Engineer: The target is a bacterial ribosomal-protein-serine N-acetyltransferase.

Target sequence: MNTDFRNYKIIEFDTKQCGPLYDLIDSNRERLETYFAGTVKNTKTLEDTISYCKQIDMRVKNKSYYIYTITNKENNSLIGLIDVKNIDWNVPKAEIGYFIDFNHQGKGIITNAVAILIEYLLKEYNFKKLLCRINSENIGSIKVALNNGFKLEGTIRNDYRTTSNEIVDLNYYGRIF

Starting minibinder: MFVNLFDDMIADLEEMLSKTTSPARRAEIIRIIARFRAQKANVISTGNDDADDEDLLKALFEGKTFR

All structures and outcomes here are computed predictions, untested by experiment.

In the binder, Asp12 hydrogen-bonds to target Thr15, and Leu57 rests against target Lys54, Gln55 and Met58. True or false: the D12Q/L57N mutant binds less tightly than its parent, the starting design.

Analyst: True, it is predicted to bind far less tightly. No reliable pose emerges. Losing leucine's nonpolar surface or aspartate's charge could each be responsible.

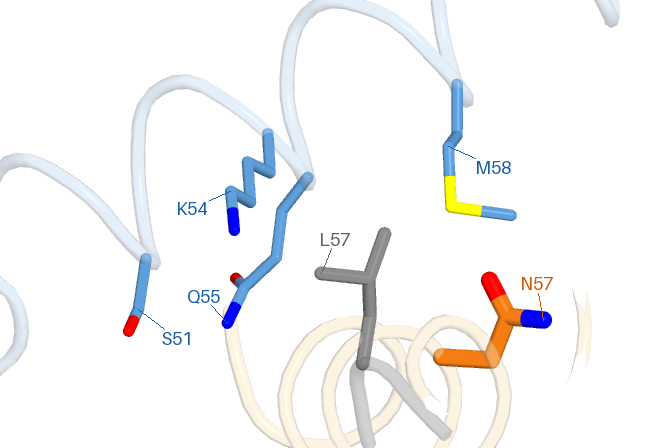
L57N beside target Ser51, Lys54, Gln55 and Met58, with the old side chain gray, the new one orange and target residues blue. Throughout, dashed lines are the polar contacts of just the one model drawn; a bond that most other predictions lack is treated as absent in the text.

Engineer: Binder Met9 lies against target Ile50 and Lys54, while binder Arg35 forms a salt bridge with target Glu47. Quick sanity check on M9Q/R35K: gain, loss, or wash?

Analyst: A large predicted loss, with no dependable placement. Glutamine may be too polar for target Ile50, and lysine, though still positive, may not reproduce arginine's reach.

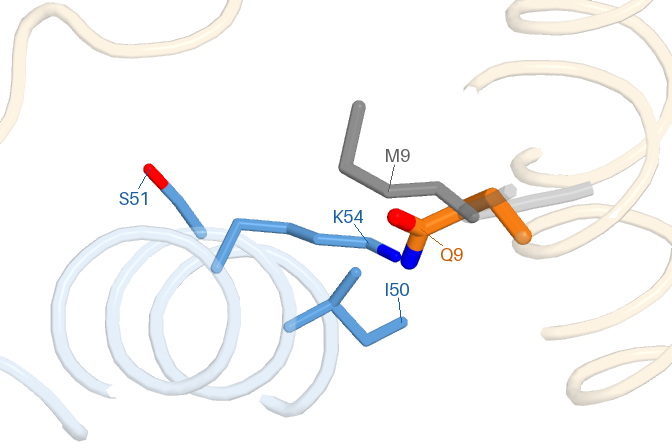
M9Q with target Ile50, Ser51 and Lys54.

Engineer: Binder Asp8 pairs with target Lys54, and binder Asp12 with target Thr15. After D8V/D12E, how well does it bind?

Analyst: Probably far less well than before. The predicted pose is uncertain, but valine cannot form a salt bridge, and glutamate's extra carbon may misalign the hydrogen bond.

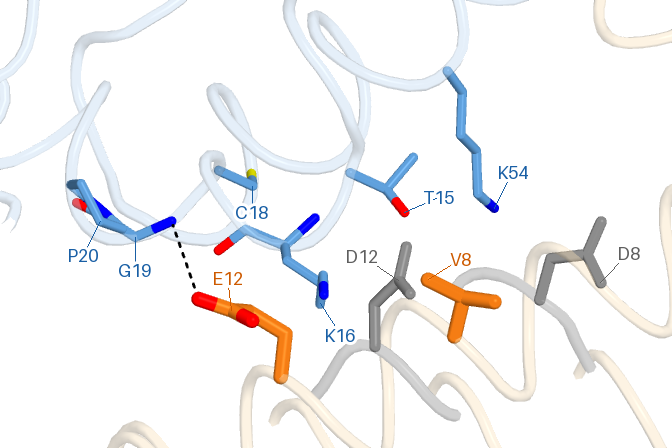
D8V/D12E with target Thr15, Lys16 and Lys54.

Engineer: Binder Phe2 has no steady target contact, and binder Phe61 only grazes target Gln55. Will F2N/F61R let the binder engage more strongly?

Analyst: Yes, more strongly in the prediction, so this becomes the parent. Binder Arg61 hydrogen-bonds to target Gln55, while binder Asn2 finds no lasting partner. A polar group plausibly suits that glutamine better than an aromatic ring does, although either mutation could contribute.

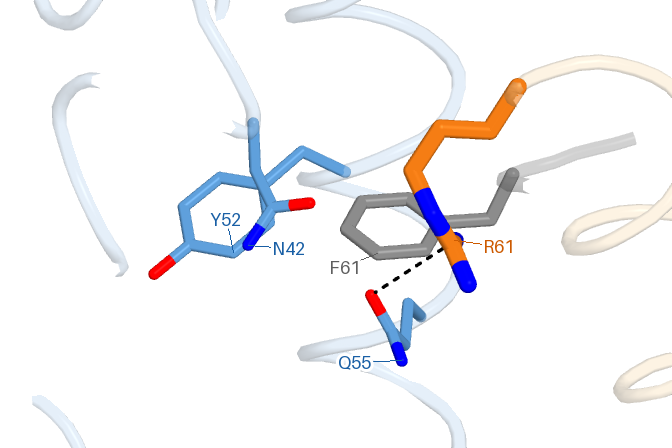
F61R with target Asn42, Tyr52 and Gln55.

Engineer: Binder Arg25 makes a salt bridge with target Asp23, and binder Leu60 brushes target Ser51. How does R25D/L60Y look for binding?

Analyst: Poor; predicted binding deteriorates sharply, leaving no trustworthy pose. The charge reversal could turn attraction to target Asp23 into repulsion, and the bulkier tyrosine may add to the cost.

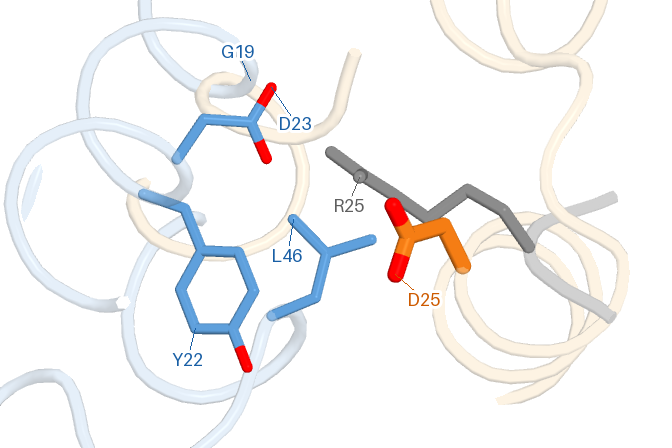
R25D overlaid on the parent's pose, with target Gly19, Tyr22, Asp23 and Leu46.

Engineer: Binder Leu5 touches target Lys54, and binder Glu15 forms a salt bridge with target Lys16. Does the L5I/E15D mutant bind less well than the parent?

Analyst: No, it is predicted to bind better, and both mutations carry forward. Binder Ile5 keeps the contact with target Lys54, but binder Asp15 hardly reaches target Lys16, and binder Arg61 loses its hydrogen bond. These contacts don't explain the gain.

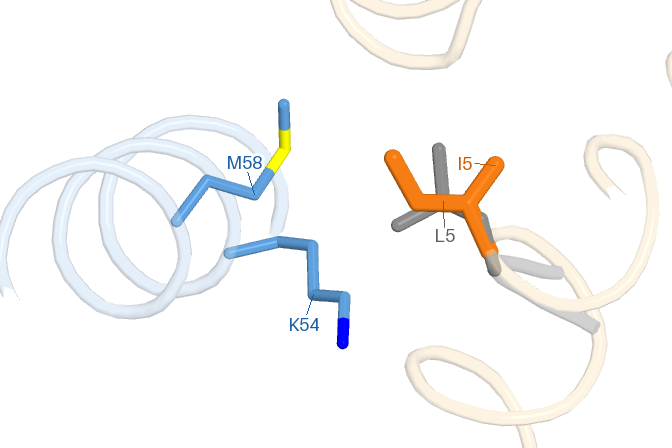
L5I with target Lys54 and Met58.

Engineer: Binder Phe36 sits against target Glu47 and Ile50, while Gly63, in a binder loop, has no consistent contact. True or false: F36K/G63D binds less tightly than the parent.

Analyst: True, as modelled. Binder Lys36 gains a salt bridge to target Glu47 but gives up target Ile50, and the pose shifts. Binder Asp63 stays unengaged. The new charge pair may not repay the lost nonpolar packing.

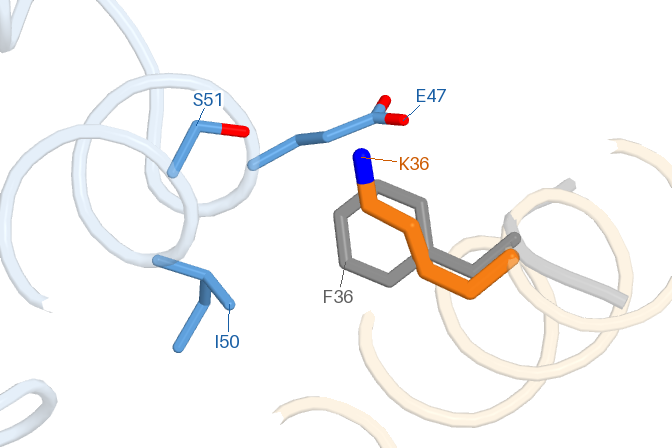
F36K with target Glu47, Ile50 and Ser51.

Engineer: Asp53, in the binder's third helix, leans on target Met58. Quick check on D53P: gain, loss, or wash?

Analyst: A large predicted gain, making this the parent. Binder Pro53 still meets target Met58, and binder Glu54 adds a hydrogen bond to target Gln55 and a salt bridge to target Arg59. Proline's nonpolar ring probably suits methionine better than a carboxylate does, and its rigid backbone may help position the neighbouring glutamate.

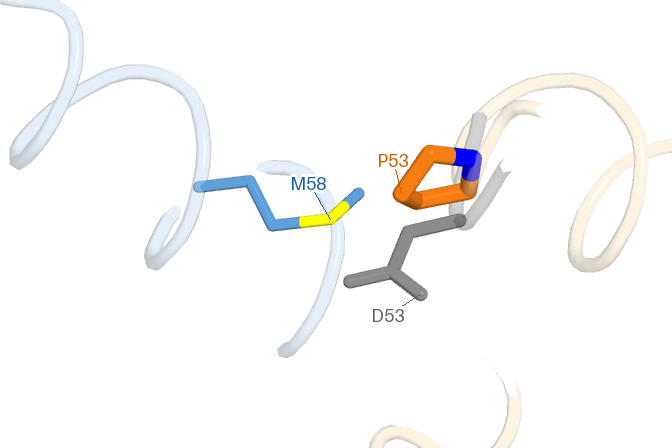
D53P with target Met58.

Engineer: Binder Arg25 and Glu28 both touch target Leu46, and the arginine also pairs with target Asp23. How well does it bind after R25V/E28I?

Analyst: Much less well, the prediction suggests, with no settled pose. Nonpolar replacements might seem suited to leucine, but they remove the salt bridge, and branching near the backbone could destabilize the binder's second helix.

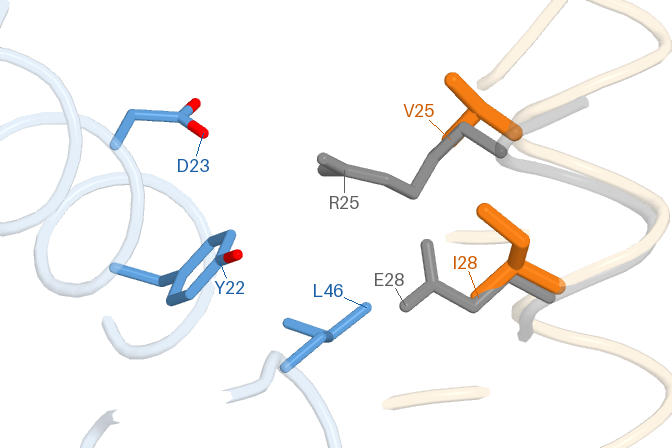
R25V/E28I overlaid on the parent's pose, with target Tyr22, Asp23 and Leu46.

Engineer: Binder Ile32 nestles against target Leu46 and Glu47, while binder Arg61 skims target Asn42, Asp48, Ser51, Tyr52 and Gln55. Will I32Y/R61Y strengthen engagement?

Analyst: No, it is expected to be much weaker, and the binder cannot be placed reliably. Tyrosine may be too large for the isoleucine's space, though this pair alone cannot assign blame.

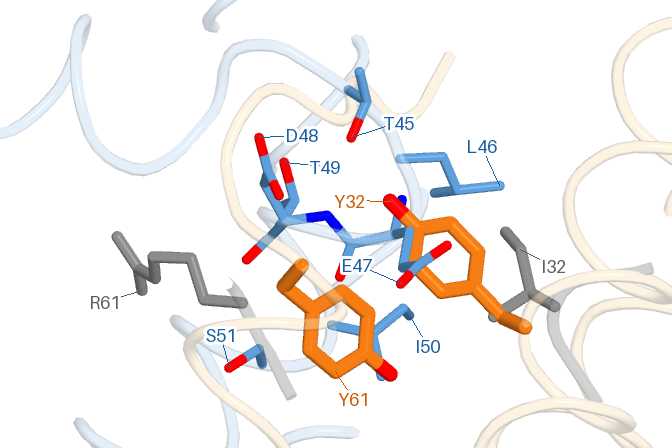
I32Y/R61Y overlaid on the parent's pose, with target Thr45 through Ser51.

Engineer: Binder Asp8 bridges to target Lys54, and binder Asp12 now engages target Lys16 as well as Thr15. How does D8E/D12E look?

Analyst: Poor; computed binding falls steeply, and no clear pose remains. Both charges are preserved, which suggests that side-chain length matters at one or both positions.

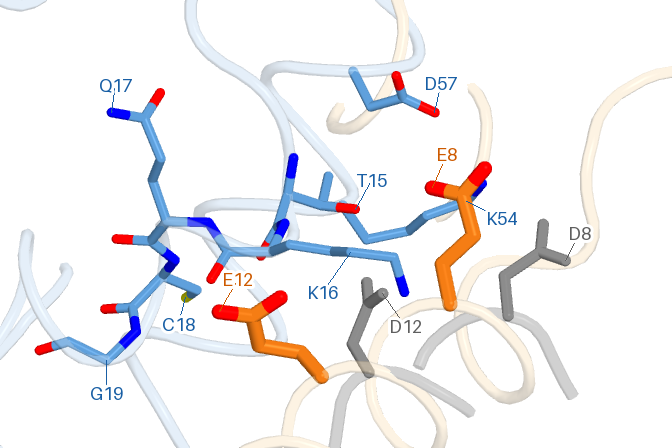
D8E/D12E overlaid on the parent's pose, with target Thr15, Lys16 and Lys54.

Engineer: Binder Glu54 hydrogen-bonds to target Gln55 and pairs with target Arg59. Does E54D bind less well than the parent?

Analyst: No, about as well in the prediction, and the parent stays. Binder Asp54 loses both interactions, only brushing target Gln55 and Met58, and binder Leu57 slips off target Lys54. Those contacts appear dispensable, so the glutamate's bonds may not explain the benefit of D53P.

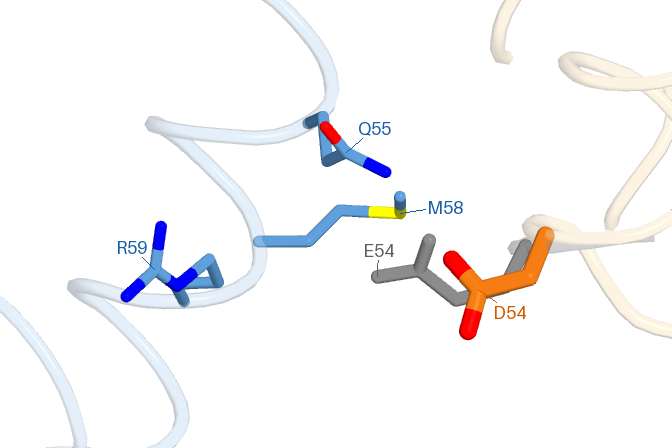
E54D with target Gln55, Met58 and Arg59.

Engineer: Binder Arg35 pairs with target Glu47, and binder Phe36 covers target Glu47 and Ile50. True or false: R35E/F36Y binds less tightly than the parent.

Analyst: True, by a wide predicted margin. Binder Tyr36 keeps the packing and hydrogen-bonds to the backbone of target Glu47, while binder Arg31 gains a salt bridge to that residue. But binder Glu35 puts a negative charge beside the same glutamate, and repulsion probably outweighs those additions.

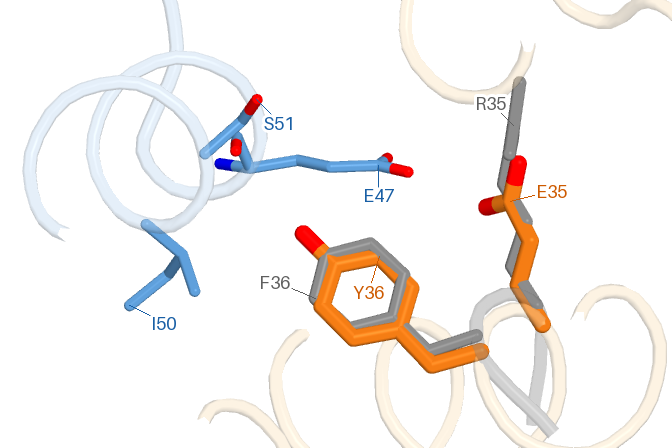
R35E/F36Y with target Glu47, Ile50 and Ser51.

Engineer: Binder Leu13 contacts target Ile50, and binder Arg61 makes only glancing contacts. Is L13W/R61S a gain, loss, or wash?

Analyst: A heavy predicted loss, without a credible pose. Tryptophan could overcrowd the packing around target Ile50, although an effect of the serine cannot be excluded.

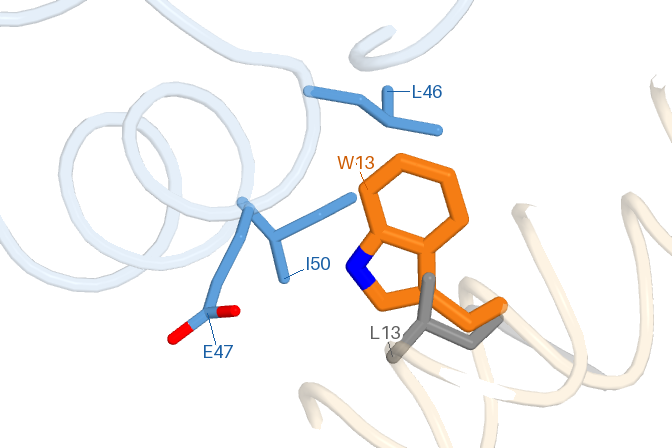
L13W overlaid on the parent's pose, with target Leu46, Glu47 and Ile50.

Engineer: Binder Asp8 lies against target Lys54 in a salt bridge. After D8N, how well does it bind?

Analyst: Probably far less well, and the modelled placement becomes unreliable. Asparagine is nearly the same size but neutral, so the charge seems essential. That also fits the result for D8V/D12E.

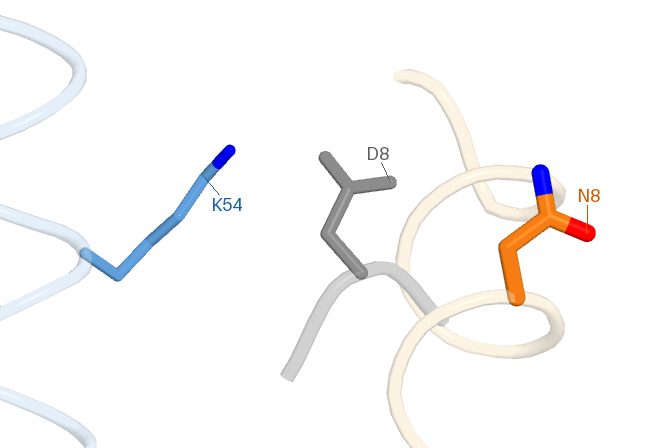
D8N overlaid on the parent's pose, with target Lys54.

Engineer: Binder Met16 reaches target Gly19 and Leu46. Will M16G let the binder hold on more strongly?

Analyst: No, far less strongly by prediction, with no well-defined complex. Glycine removes the side chain that spans those residues, and its flexibility may also loosen the binder's first helix.

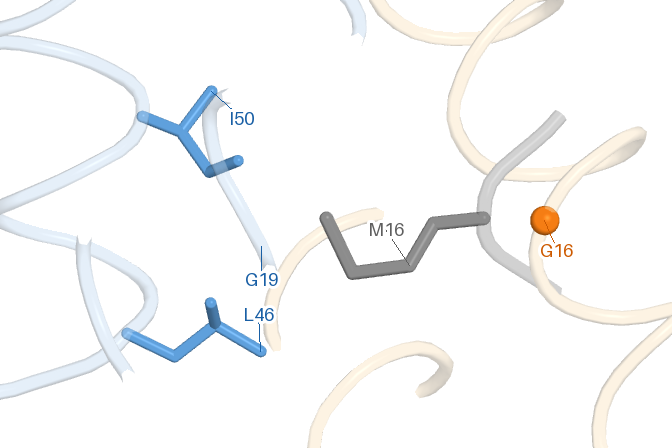
M16G overlaid on the parent's pose, with target Gly19, Leu46 and Ile50.

Engineer: Binder Ile32 fits against target Leu46 and Glu47. How does I32Y look on its own?

Analyst: Poor; predicted binding drops sharply and the pose is unresolved. This mutation is therefore damaging even without R61Y, probably because the ring cannot fit where the compact isoleucine does.

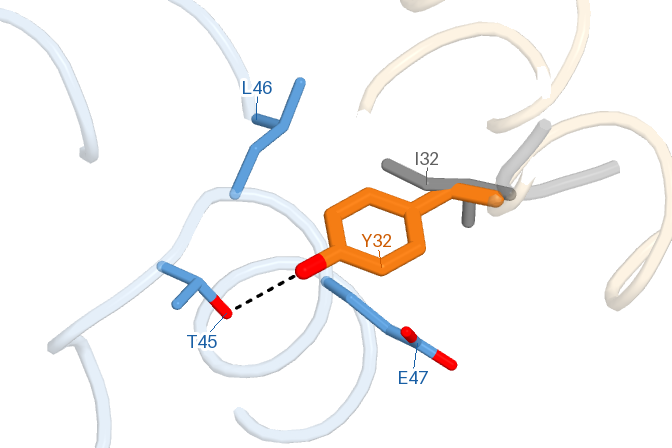
I32Y with target Thr45, Leu46 and Glu47.

Engineer: In this parent, binder Leu60 just reaches target Glu47. Does the L60Y mutant bind less well?

Analyst: Yes, it is predicted to bind less well. Binder Tyr60 presses against target Glu47 and hydrogen-bonds to it, but binder Arg35 and Phe36 lose their packing there, and binder Glu54 loses its bridge to target Arg59. The tyrosine seems to displace established contacts. The decline is milder than with R25D/L60Y, hinting that R25D adds harm, though the parents differ.

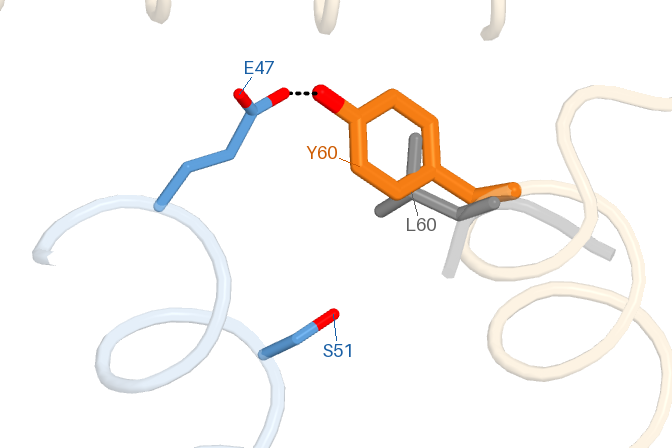
L60Y with target Glu47 and Ser51.

Engineer: Which design is best overall?

Analyst: The one carrying F2N/L5I/E15D/D53P/F61R, predicted to bind far better than the start, with a confidently modelled interface.

Its sequence: MNVNIFDDMIADLEDMLSKTTSPARRAEIIRIIARFRAQKANVISTGNDDADPEDLLKALREGKTFR

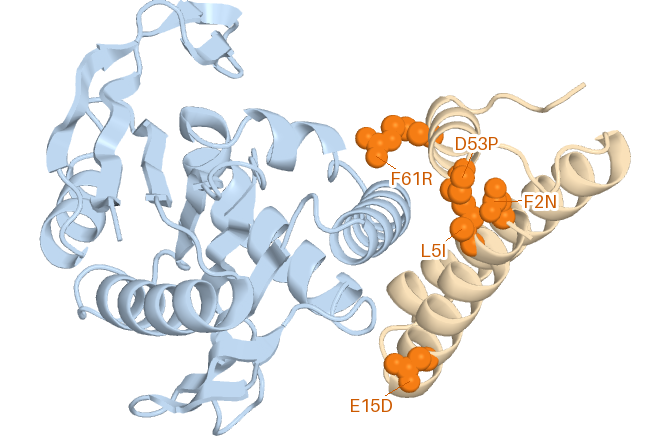
The final complex, with the target pale blue, the binder pale orange and side chains that differ from the start as orange spheres.

Engineer: What does this target want from a binder?

Analyst: The predictions favor well-fitted nonpolar side chains over target Leu46 and Ile50, supplied by binder Met9, Leu13, Met16, Ile32 and Phe36. Binder Pro53 and Leu57 cover target Met58, with proline the clearest single improvement, and binder Ile5 lies along target Lys54.

Around that packing, they favor complementary charges: short, acidic Asp8 and Asp12 on the binder facing target Lys54 and Lys16, and binder Arg25 and Arg35 facing target Asp23 and Glu47. Of these charges, only binder Asp8 is varied alone, so the others are less certain. Binder position 54 accepts either acidic residue.

They disfavor neutralizing or reversing those charges, lengthening both aspartates together, stripping away nonpolar packing, and placing large aromatics at binder positions 32, 60 and probably 13. An added hydrogen bond or salt bridge is not expected to help if it costs the packing already there.